# A helical minibinder and the F subunit of an archaeal ATPase

A tyrosine sits on a helix near the end of our target, its ring offering a flat surface and its hydroxyl a possible hydrogen bond. The target is the vacuolar H+-transporting two-sector ATPase F subunit from a Nitrososphaeria archaeon.

Here is the target sequence: MRAVAVGGRAFVYAFRLAGIGGLVAESAREALREVYRLVEEQNIGVILVSDEYGSEFVEKIRQLSASTSRPVIYLLPRPGSRPERVEYRAILRRVLGI

And here is the 80-residue minibinder we began with: MERFVREAERLADEAEEILERFREDGDREAFRERMRELRREFRRFRRRLERQGVSPEAYAIFAFRFASALALALEAEEEQ

In silico complex, binder last:
């Protein structure tokens, strides 16, 4: 199973430099379209989605995640947003089971 | 696995420190050298995680904070 990032240029480039593929989306509509398409792909187990497109977008992603058992969809803060330290550790513990 | 969490956080903190120093002194050459060294260190950390069987999703979360700091650093360099 593969992980894919969807977000703005900085978000996606950051993950690409860490070895994780991604799709740059310049709007909420474009990002949603990409996420919906990725949900249909068999070899994708995780989608990492930037929260930079606004609260309406975030709510739609949450609804999709709740109705989808695979892939697992994680909403992550865009680069530079605060506070990311507490959320980051909580997410890591959940994924690692610690 | 707790030690891997601490290492991921240390690498991210170092990237943020490098960016902060660059913003203070504008020394582009020192910034580039420090970032290259840090990227090599992160790649070694990635390999250790892969050898331990860490899933791609777990790796993505380990990498998130480091990747975020790196993106900001690259944007800052491009703007200079």
């Amino acid at each position: 199973m593969r992980a894919v990032a969807v977000g703005g240029r900085a978000f996606v480039y950051a993950f690409r430099l860490a070895g994780i593929g991604g799709l740059v989306a310049e709007s909420a509509r474009e990002a949603l379209r990409e996420v919906y398409r990725l949900v249909e792909e068999q070899n994708i187990g995780v989608i990492l989605v930037s929260d930079e497109y606004g609260s309406e977008f975030v709510e739609k992603i949450r609804q999709l995640s709740a109705s989808t058992s695979r892939p697992v969809i994680y909403l992550l803060p865009r680069p530079g947003s605060r506070p990311e330290r507490v959320e980051y550790r909580a997410i890591l513990r959940r994924v690692l089971g610690i | 696995m707790e030690r891997f969490v601490r290492e991921a956080e240390r690498l991210a903190d170092e990237a943020e420190e490098i960016l902060e120093r660059f913003r203070e002194d504008g020394d582009r050459e020192a910034f580039r050298e420090r970032m290259r060294e840090l990227r090599r260190e992160f790649r070694r950390f990635r390999r250790r995680l892969e050898r331990q069987g860490v899933s791609p999703e777990a790796y993505a979360i380990f990498a998130f904070r480091f990747a975020s700091a790196l993106a900001l650093a690259l944007e800052a360099e491009e703007e200079q």

Every structure here was predicted, and every binding outcome was computed from those structures rather than measured. A script chose the substitutions, making each mutant from the best design so far, and only improvements were carried forward. Substitutions always refer to the binder.

## The third helix and its neighbors

Relative to the starting design, Pro56Phe + Ala60Tyr + Leu74Met made the predicted interaction weaker. All three lay on the binder's third helix, and two introduced aromatic rings. Neither design could be placed reliably on the target, so we had no contacts to explain the loss.

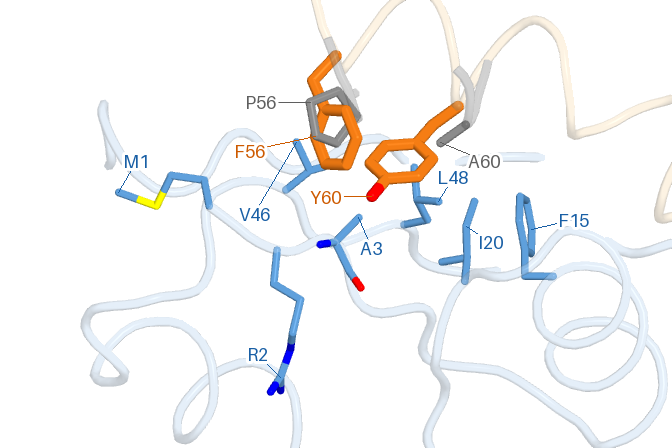
Ala60Tyr and Pro56Phe near target Met1, Val46 and Leu48, with old side chains gray, new ones orange and target residues blue. Dashes in these pictures mark polar contacts in a single prediction; only those that persist from model to model count as bonds in the text.

Under Glu9Tyr + Arg46Gln, computed affinity went down. This mutant removed a negative charge from the first helix and a positive one from the second. Its position on the target remained uncertain, as did the reason for the decline.

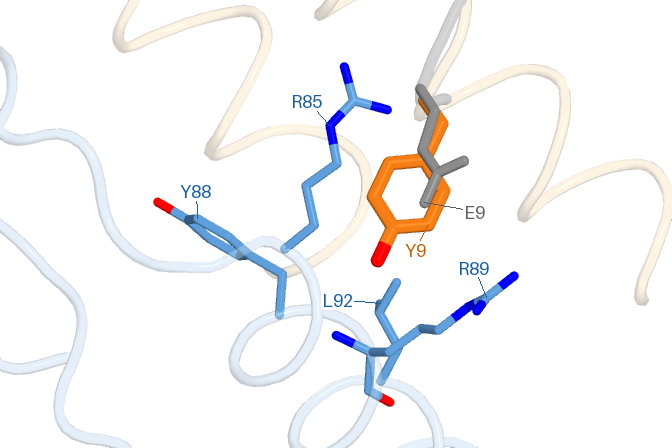
Glu9Tyr beside target Arg85, Tyr88, Arg89 and Leu92.

With Ala8Asp + Leu74Val, affinity was expected to stay about where it was. An acid on the first helix and a smaller hydrophobic side chain on the third left the binding mode unresolved, and the starting design stayed.

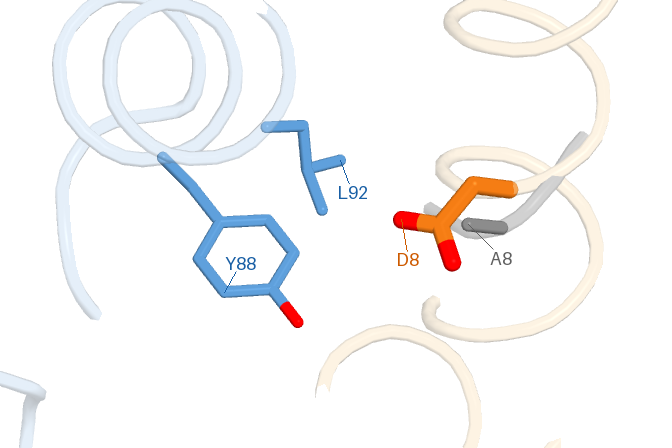
Ala8Asp near target Tyr88 and Leu92, with the old binder laid onto the new pose.

With Val5Phe + Pro56Leu + Ala60Trp applied, modelled binding was reduced. Hydrophobic bulk grew on the first and third helices, but no dependable complex emerged to show which addition was costly.

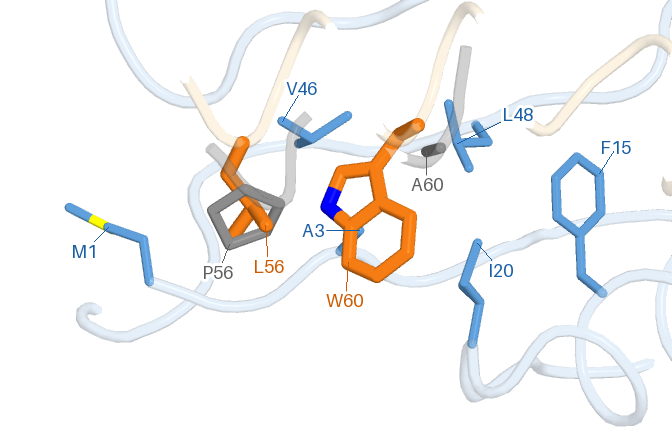
Ala60Trp and Pro56Leu near target Met1, Phe15, Val46 and Leu48.

The predicted effect of Pro56Leu + Phe62Ala on binding was positive, and both were kept. Now the binder had a credible place on the target. Its Leu56 lay against target Met1, Arg2, Ala3 and Val46, mostly strand residues, while its Ala62 met target Leu92. Leucine plausibly covered that patch better than proline could. Notice, though, that Pro56Leu had also been in the previous, losing mutant, so its companions mattered.

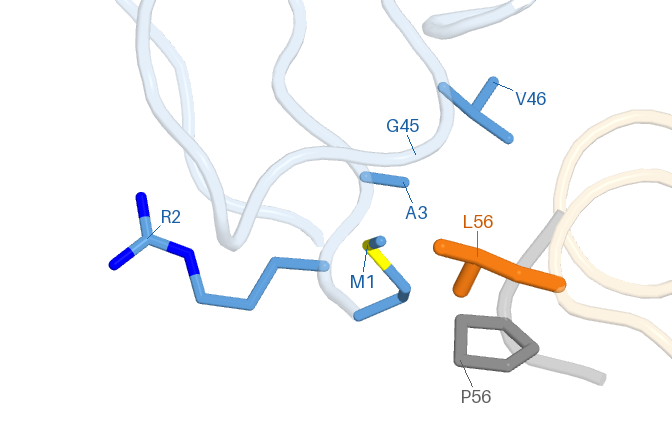
Pro56Leu with target Met1, Arg2, Ala3, Gly45 and Val46.

The Glu9Arg + Ala60Leu + Ser68Met mutant was expected to bind far less avidly than the best design so far, and its placement became unreliable. Binder Glu9 had formed a salt bridge with target Arg89, Ala60 had rested on target Leu48, and Ser68 had grazed target Ala14 and Pro79. Reversing the charge or crowding the alanine's space could each have done the damage.

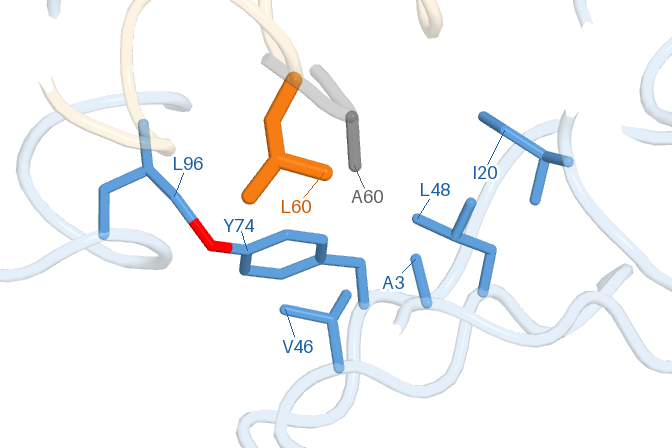
Ala60Leu among target Ala3, Ile20, Val46 and Leu48.

## Around target Leu17 and Pro79

Relative to the best design so far, Leu74Tyr + Glu75Leu made the predicted interaction stronger, and both were retained. Binder Glu75 had only brushed target Ala10, whereas leucine settled against target Ala10 and Tyr13. Binder Tyr74 touched target Tyr13 and Leu17 more lightly than leucine had. That suggested the new nonpolar contact at position 75 helped, although binder Ala71 also reached target Tyr13 and some contacts elsewhere disappeared.

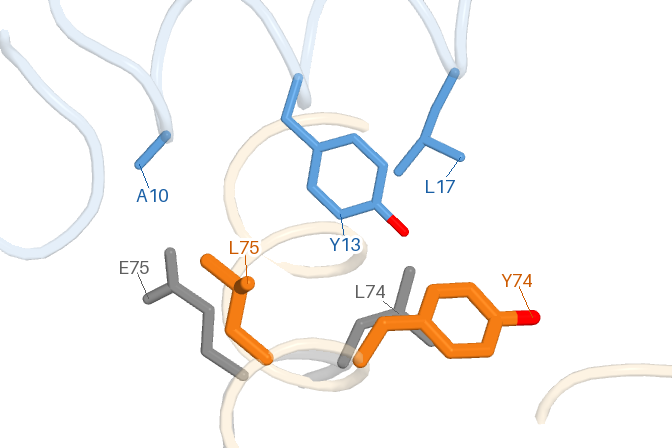
Leu74Tyr and Glu75Leu beside target Ala10, Tyr13 and Leu17.

Under Phe42Tyr + Ala62Phe + Leu72Arg, computed affinity went up sharply, and all three were carried forward. Binder Leu72 had lain against target Pro79; the longer, positive arginine made a salt bridge with target Glu84. On the second helix, Tyr42 reached target Ala18, where phenylalanine had found no lasting partner. The restored Phe62 met target Leu92, as alanine had. The whole binder also shifted, bringing its Arg39 and Arg46 onto target Leu17 and Gly19 and giving up its Glu2 salt bridge with target Arg93, so no single contact could take the credit.

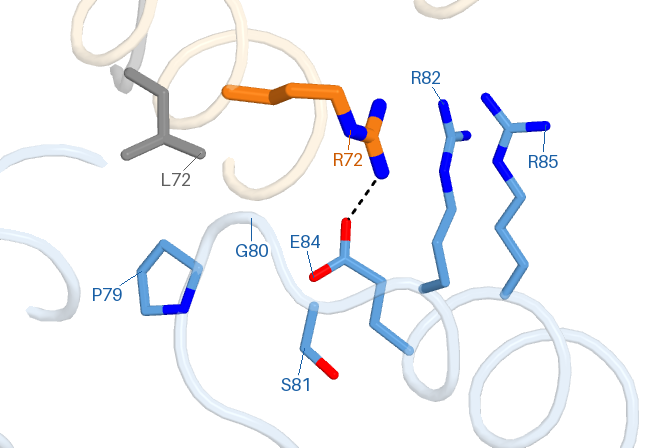
Leu72Arg near target Pro79, Gly80, Glu84 and Arg85.

With Tyr59Arg + Tyr74Glu, affinity was expected to decrease. Binder Tyr59 had covered target Ile20, and arginine made no consistent contact in its place. Position 74 stayed at the fringe, while binder Ala63 and Ala67 lost touch with target Phe15. New hydrogen bonds to target Tyr88 and the Gly19 backbone apparently did not repay the lost hydrophobic packing.

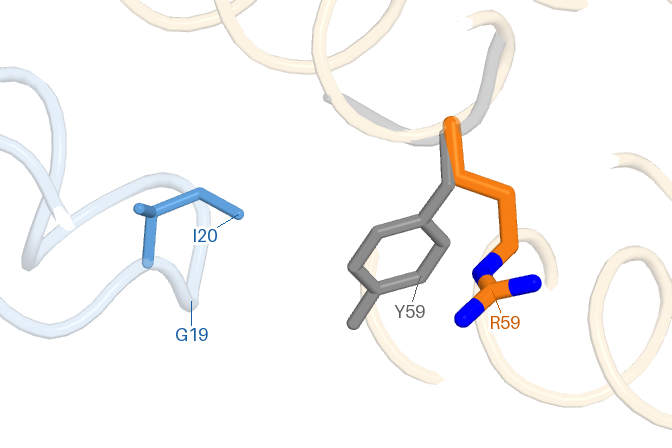
Tyr59Arg beside target Gly19 and Ile20.

With Tyr42Lys + Phe66Tyr applied, modelled binding was greatly reduced, and the complex was no longer well defined. Both original rings had leaned on target Ala18. Its methyl side chain offered nothing to a charge or a hydroxyl, so added polarity was a likely problem.

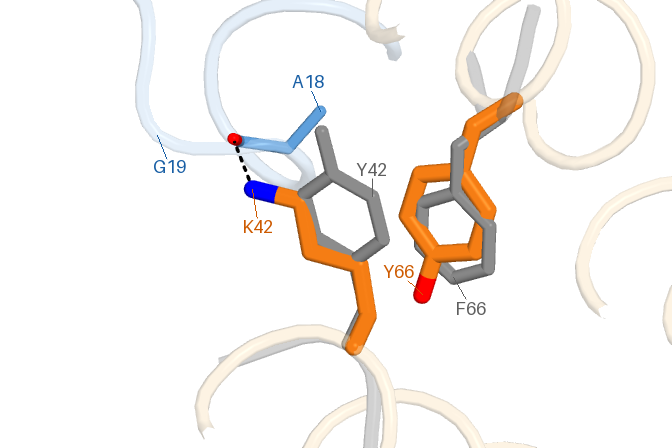
Tyr42Lys and Phe66Tyr beside target Ala18 and Gly19.

The computed effect of Arg39Ile + Ala71Gly was positive, and the pair joined the design. Binder Ile39 kept arginine's contact with target Leu17, now matching one hydrophobic side chain with another. Binder Ala71 had pressed on target Pro79, while glycine only skimmed it and target Ala14. Losing that methyl may have made room for the loop, since binder Arg72 gained contact with target Gly80.

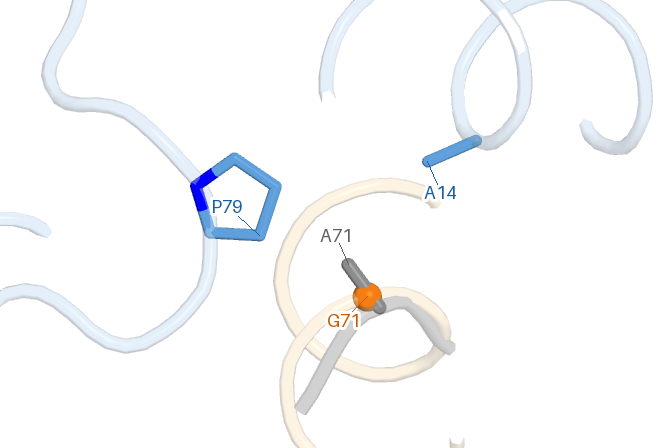
Ala71Gly with target Ala14 and Pro79.

## From the target's strands to the Tyr88 helix

The Leu56Phe + Arg65Lys + Arg72Leu + Leu75Ile mutant was predicted to bind far less avidly than the best design so far, with no trustworthy placement. Binder Leu56 had occupied the patch around target Val46, Arg65 had lain along target Tyr88, and Leu75 had met target Pro79. Leucine at 72 could not preserve the salt bridge with target Glu84, but any of the shape changes might also have contributed.

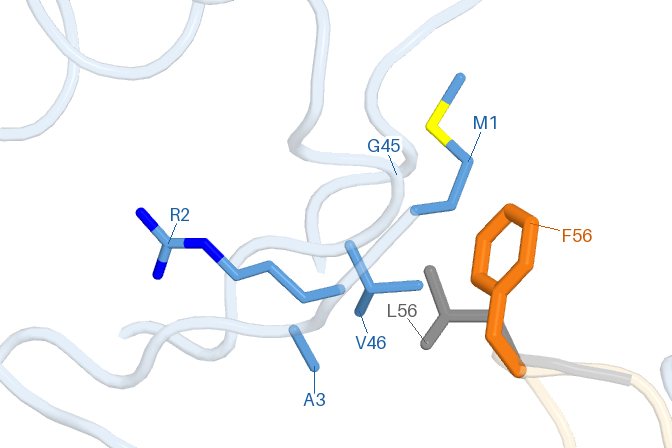
Leu56Phe with target Met1, Arg2, Ala3, Gly45 and Val46.

Relative to the best design so far, Glu57Asp + Ala60Ile + Ile61Val + Arg72Pro made the modelled interaction much weaker. The shorter binder Asp57 lost glutamate's hydrogen bond to target Tyr74. Binder Val61 gave up target Tyr74 and Tyr88 while picking up Val95. Proline at 72 abandoned target Glu84 and may have strained its own helix. Binder Ile60 reached beyond target Leu48 to Ala3 and Val46, but Leu56 and Ala63 nearby lost contacts, perhaps because the extra bulk acted as a wedge.

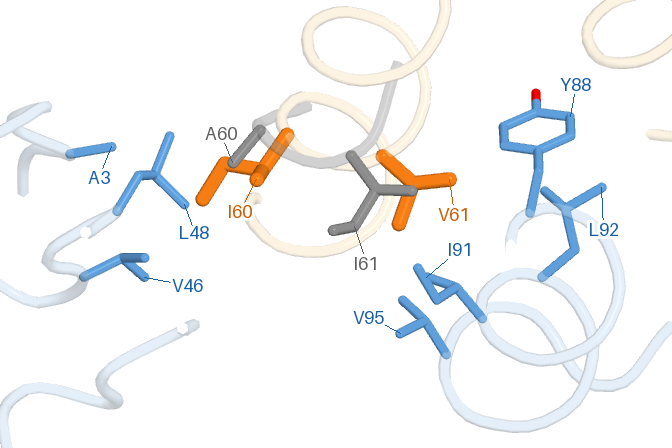
Ile61Val and Ala60Ile among target Val46, Leu48, Tyr88, Ile91 and Val95.

Under Val5Ile + Ala58Leu, predicted affinity went up, and both substitutions stayed. Binder Ala58 had scarcely reached target Val95 and Leu96, whereas leucine sat firmly against Val95. Binder Ile5 kept valine's contact with target Leu92, though not with Ile98. Larger aliphatic side chains probably filled space along this hydrophobic helix face.

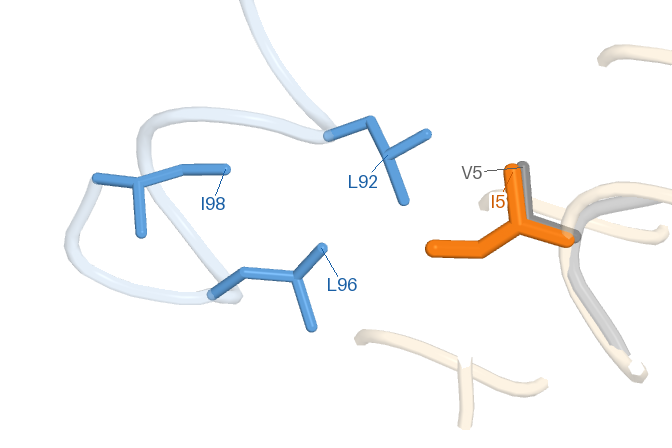
Val5Ile near target Leu92, Leu96 and Ile98.

With Leu56Asn + Phe64Tyr + Arg65Asn + Ala67Ile, affinity was expected to fall steeply, and the binding mode became uncertain. Binder Phe64 had been surrounded by target Phe15, Leu76, Pro77, Glu84, Glu87 and Tyr88, and Ala67 had fitted against target Ala14 and Phe15. An added hydroxyl or a branched side chain may have overfilled those spaces. The short, polar asparagines also replaced side chains that had covered target Val46 and Tyr88.

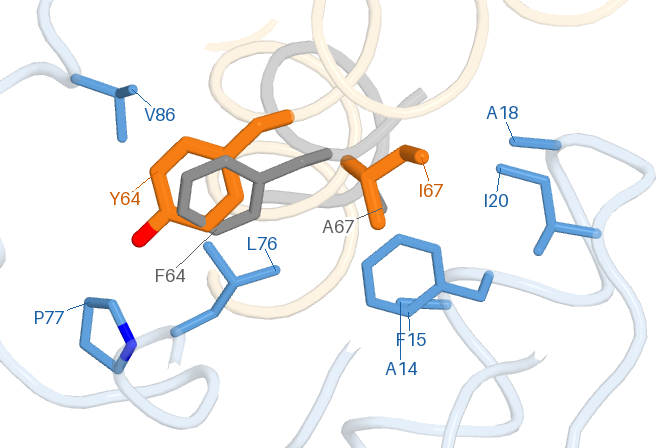
Phe64Tyr and Ala67Ile among target Ala14, Phe15, Leu76 and Pro77.

With Tyr42Arg + Leu56Phe applied, computed binding was severely reduced, leaving no reliable complex to inspect. Once more, a positive charge replaced the ring at target Ala18, and a rigid ring replaced the leucine at target Met1 and Val46. Both echoed earlier losses, but neither was tested alone.

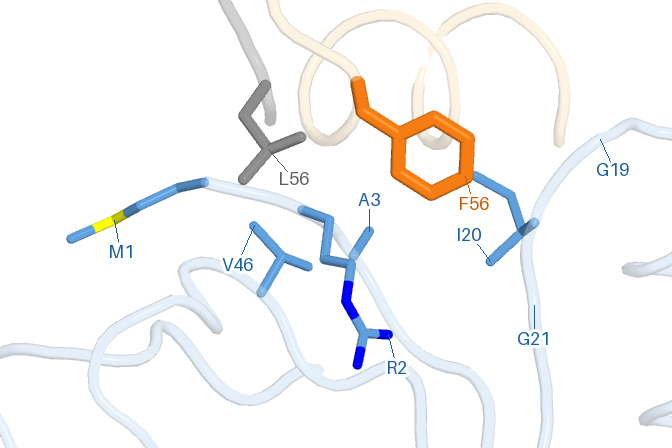
Leu56Phe near target Met1, Ala3, Ile20 and Val46, with the mutant laid onto the earlier design's pose.

## The middle of the binder's third helix

The predicted effect of Glu17Arg + Arg43Ala + Phe62Leu + Ala69Lys was positive, and all four were adopted. Binder Ala69 had lacked a regular partner, but lysine formed a salt bridge with target Glu84. Binder Leu62 nestled against target Tyr88, which phenylalanine had by then only grazed. Binder Glu9 gained a hydrogen bond to that tyrosine, while it and binder Asp13 lost salt bridges with target Arg85. Binder positions 17 and 43 made no persistent contact before or after, so 62 and 69 were the likelier contributors.

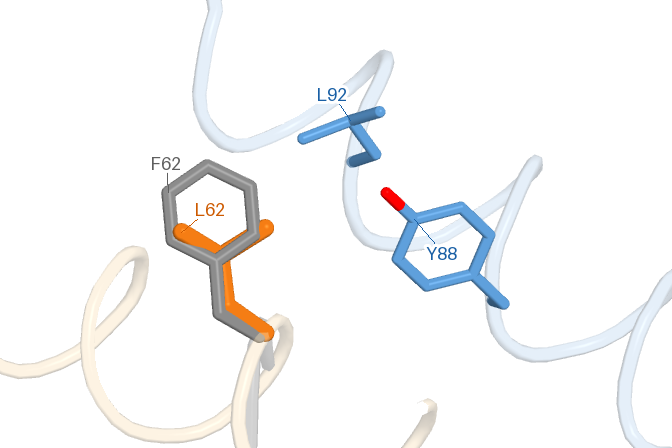
Phe62Leu beside target Tyr88 and Leu92.

The Ala63Tyr + Arg65Tyr + Phe66Met + Tyr74Phe mutant was expected to bind far less avidly than the best design so far, and could not be positioned with confidence. Binder Ala63 had sat against target Ile20, where a ring may not have fitted. Binder Arg65 had paired with target Glu84 while lying along Tyr88, and tyrosine lacked the charge to do both. Methionine removed a ring from target Ala18, while position 74 had been only marginally involved.

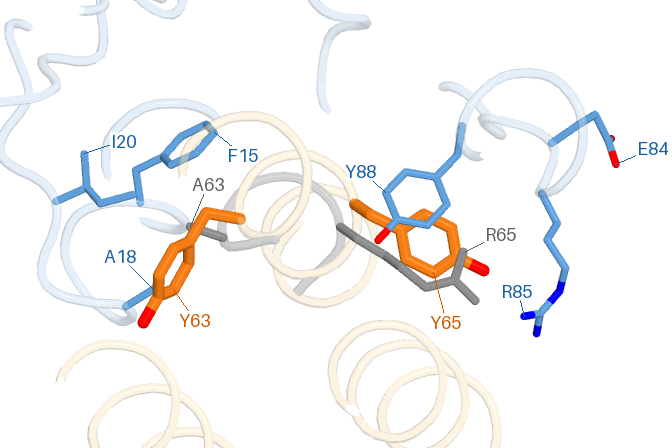
Ala63Tyr and Arg65Tyr near target Phe15, Ile20, Glu84 and Tyr88.

Relative to the best design so far, Ala60Glu + Ile61Phe made the predicted interaction much weaker, again without a dependable structure. Binder Ala60 had faced target Leu48, an unpromising partner for a carboxylate. Binder Ile61 had fitted against target Tyr88 and Ile91, where phenylalanine may have been too large.

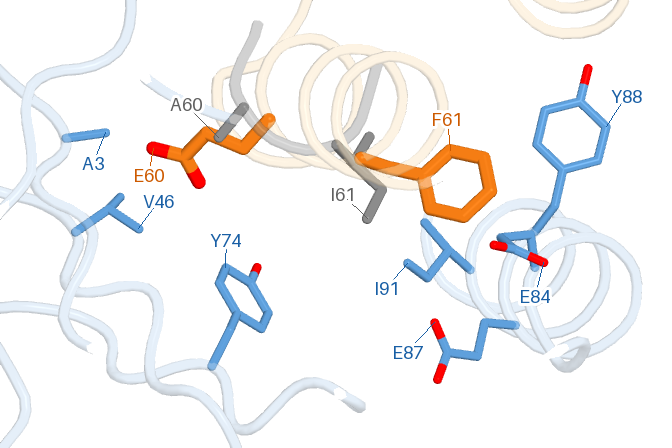
Ile61Phe and Ala60Glu among target Val46, Tyr74, Tyr88 and Ile91.

## The whole interface

The best design overall was the one completed by Glu17Arg + Arg43Ala + Phe62Leu + Ala69Lys, and it was predicted to bind far better than the start. It also carried Val5Ile, Arg39Ile, Phe42Tyr, Pro56Leu, Ala58Leu, Ala71Gly, Leu72Arg, Leu74Tyr and Glu75Leu.

Here is its sequence: MERFIREAERLADEAERILERFREDGDREAFRERMRELIREYARFRRRLERQGVSLELYAILAFRFASKLGRAYLAEEEQ

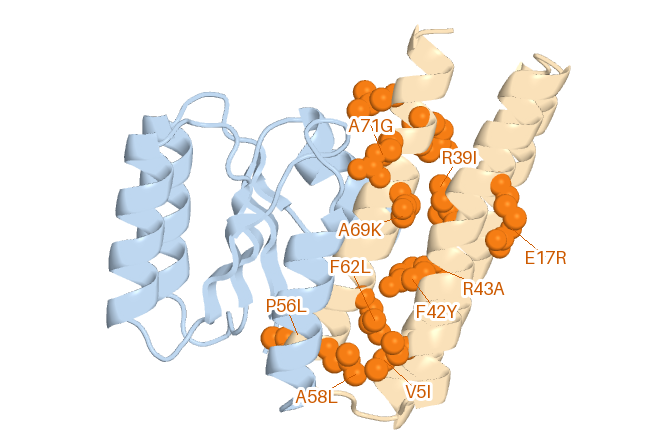
The final complex, with the target pale blue, the binder pale orange and side chains that differ from the start as orange spheres.

So what did this target want? Because substitutions always came in groups, each preference is an inference. The predictions favored a largely hydrophobic third helix centered on binder Phe64, between target Phe15 and Tyr88. They favored leucine at 56 against the target's strands and at 75 beside its Pro79, with aliphatic side chains at 5, 58, 61 and 62 along its Tyr88 helix. Binder Ile39 and aromatic rings at 42, 59 and 66 covered the target from Leu17 to Ile20.

For polar partners, the predictions favored positive side chains at binder 65, 69 and 72 around target Glu84, and glutamate at 9 beside target Tyr88. They also favored staying small, with alanine at binder 60, 63 and 67 and glycine at 71. They argued against positive charge at 42 or 59, a ring at 56 and losing the bridges to target Glu84. Most consistently, they argued against enlarging binder Ala60: every mutant that did so was predicted to bind less well.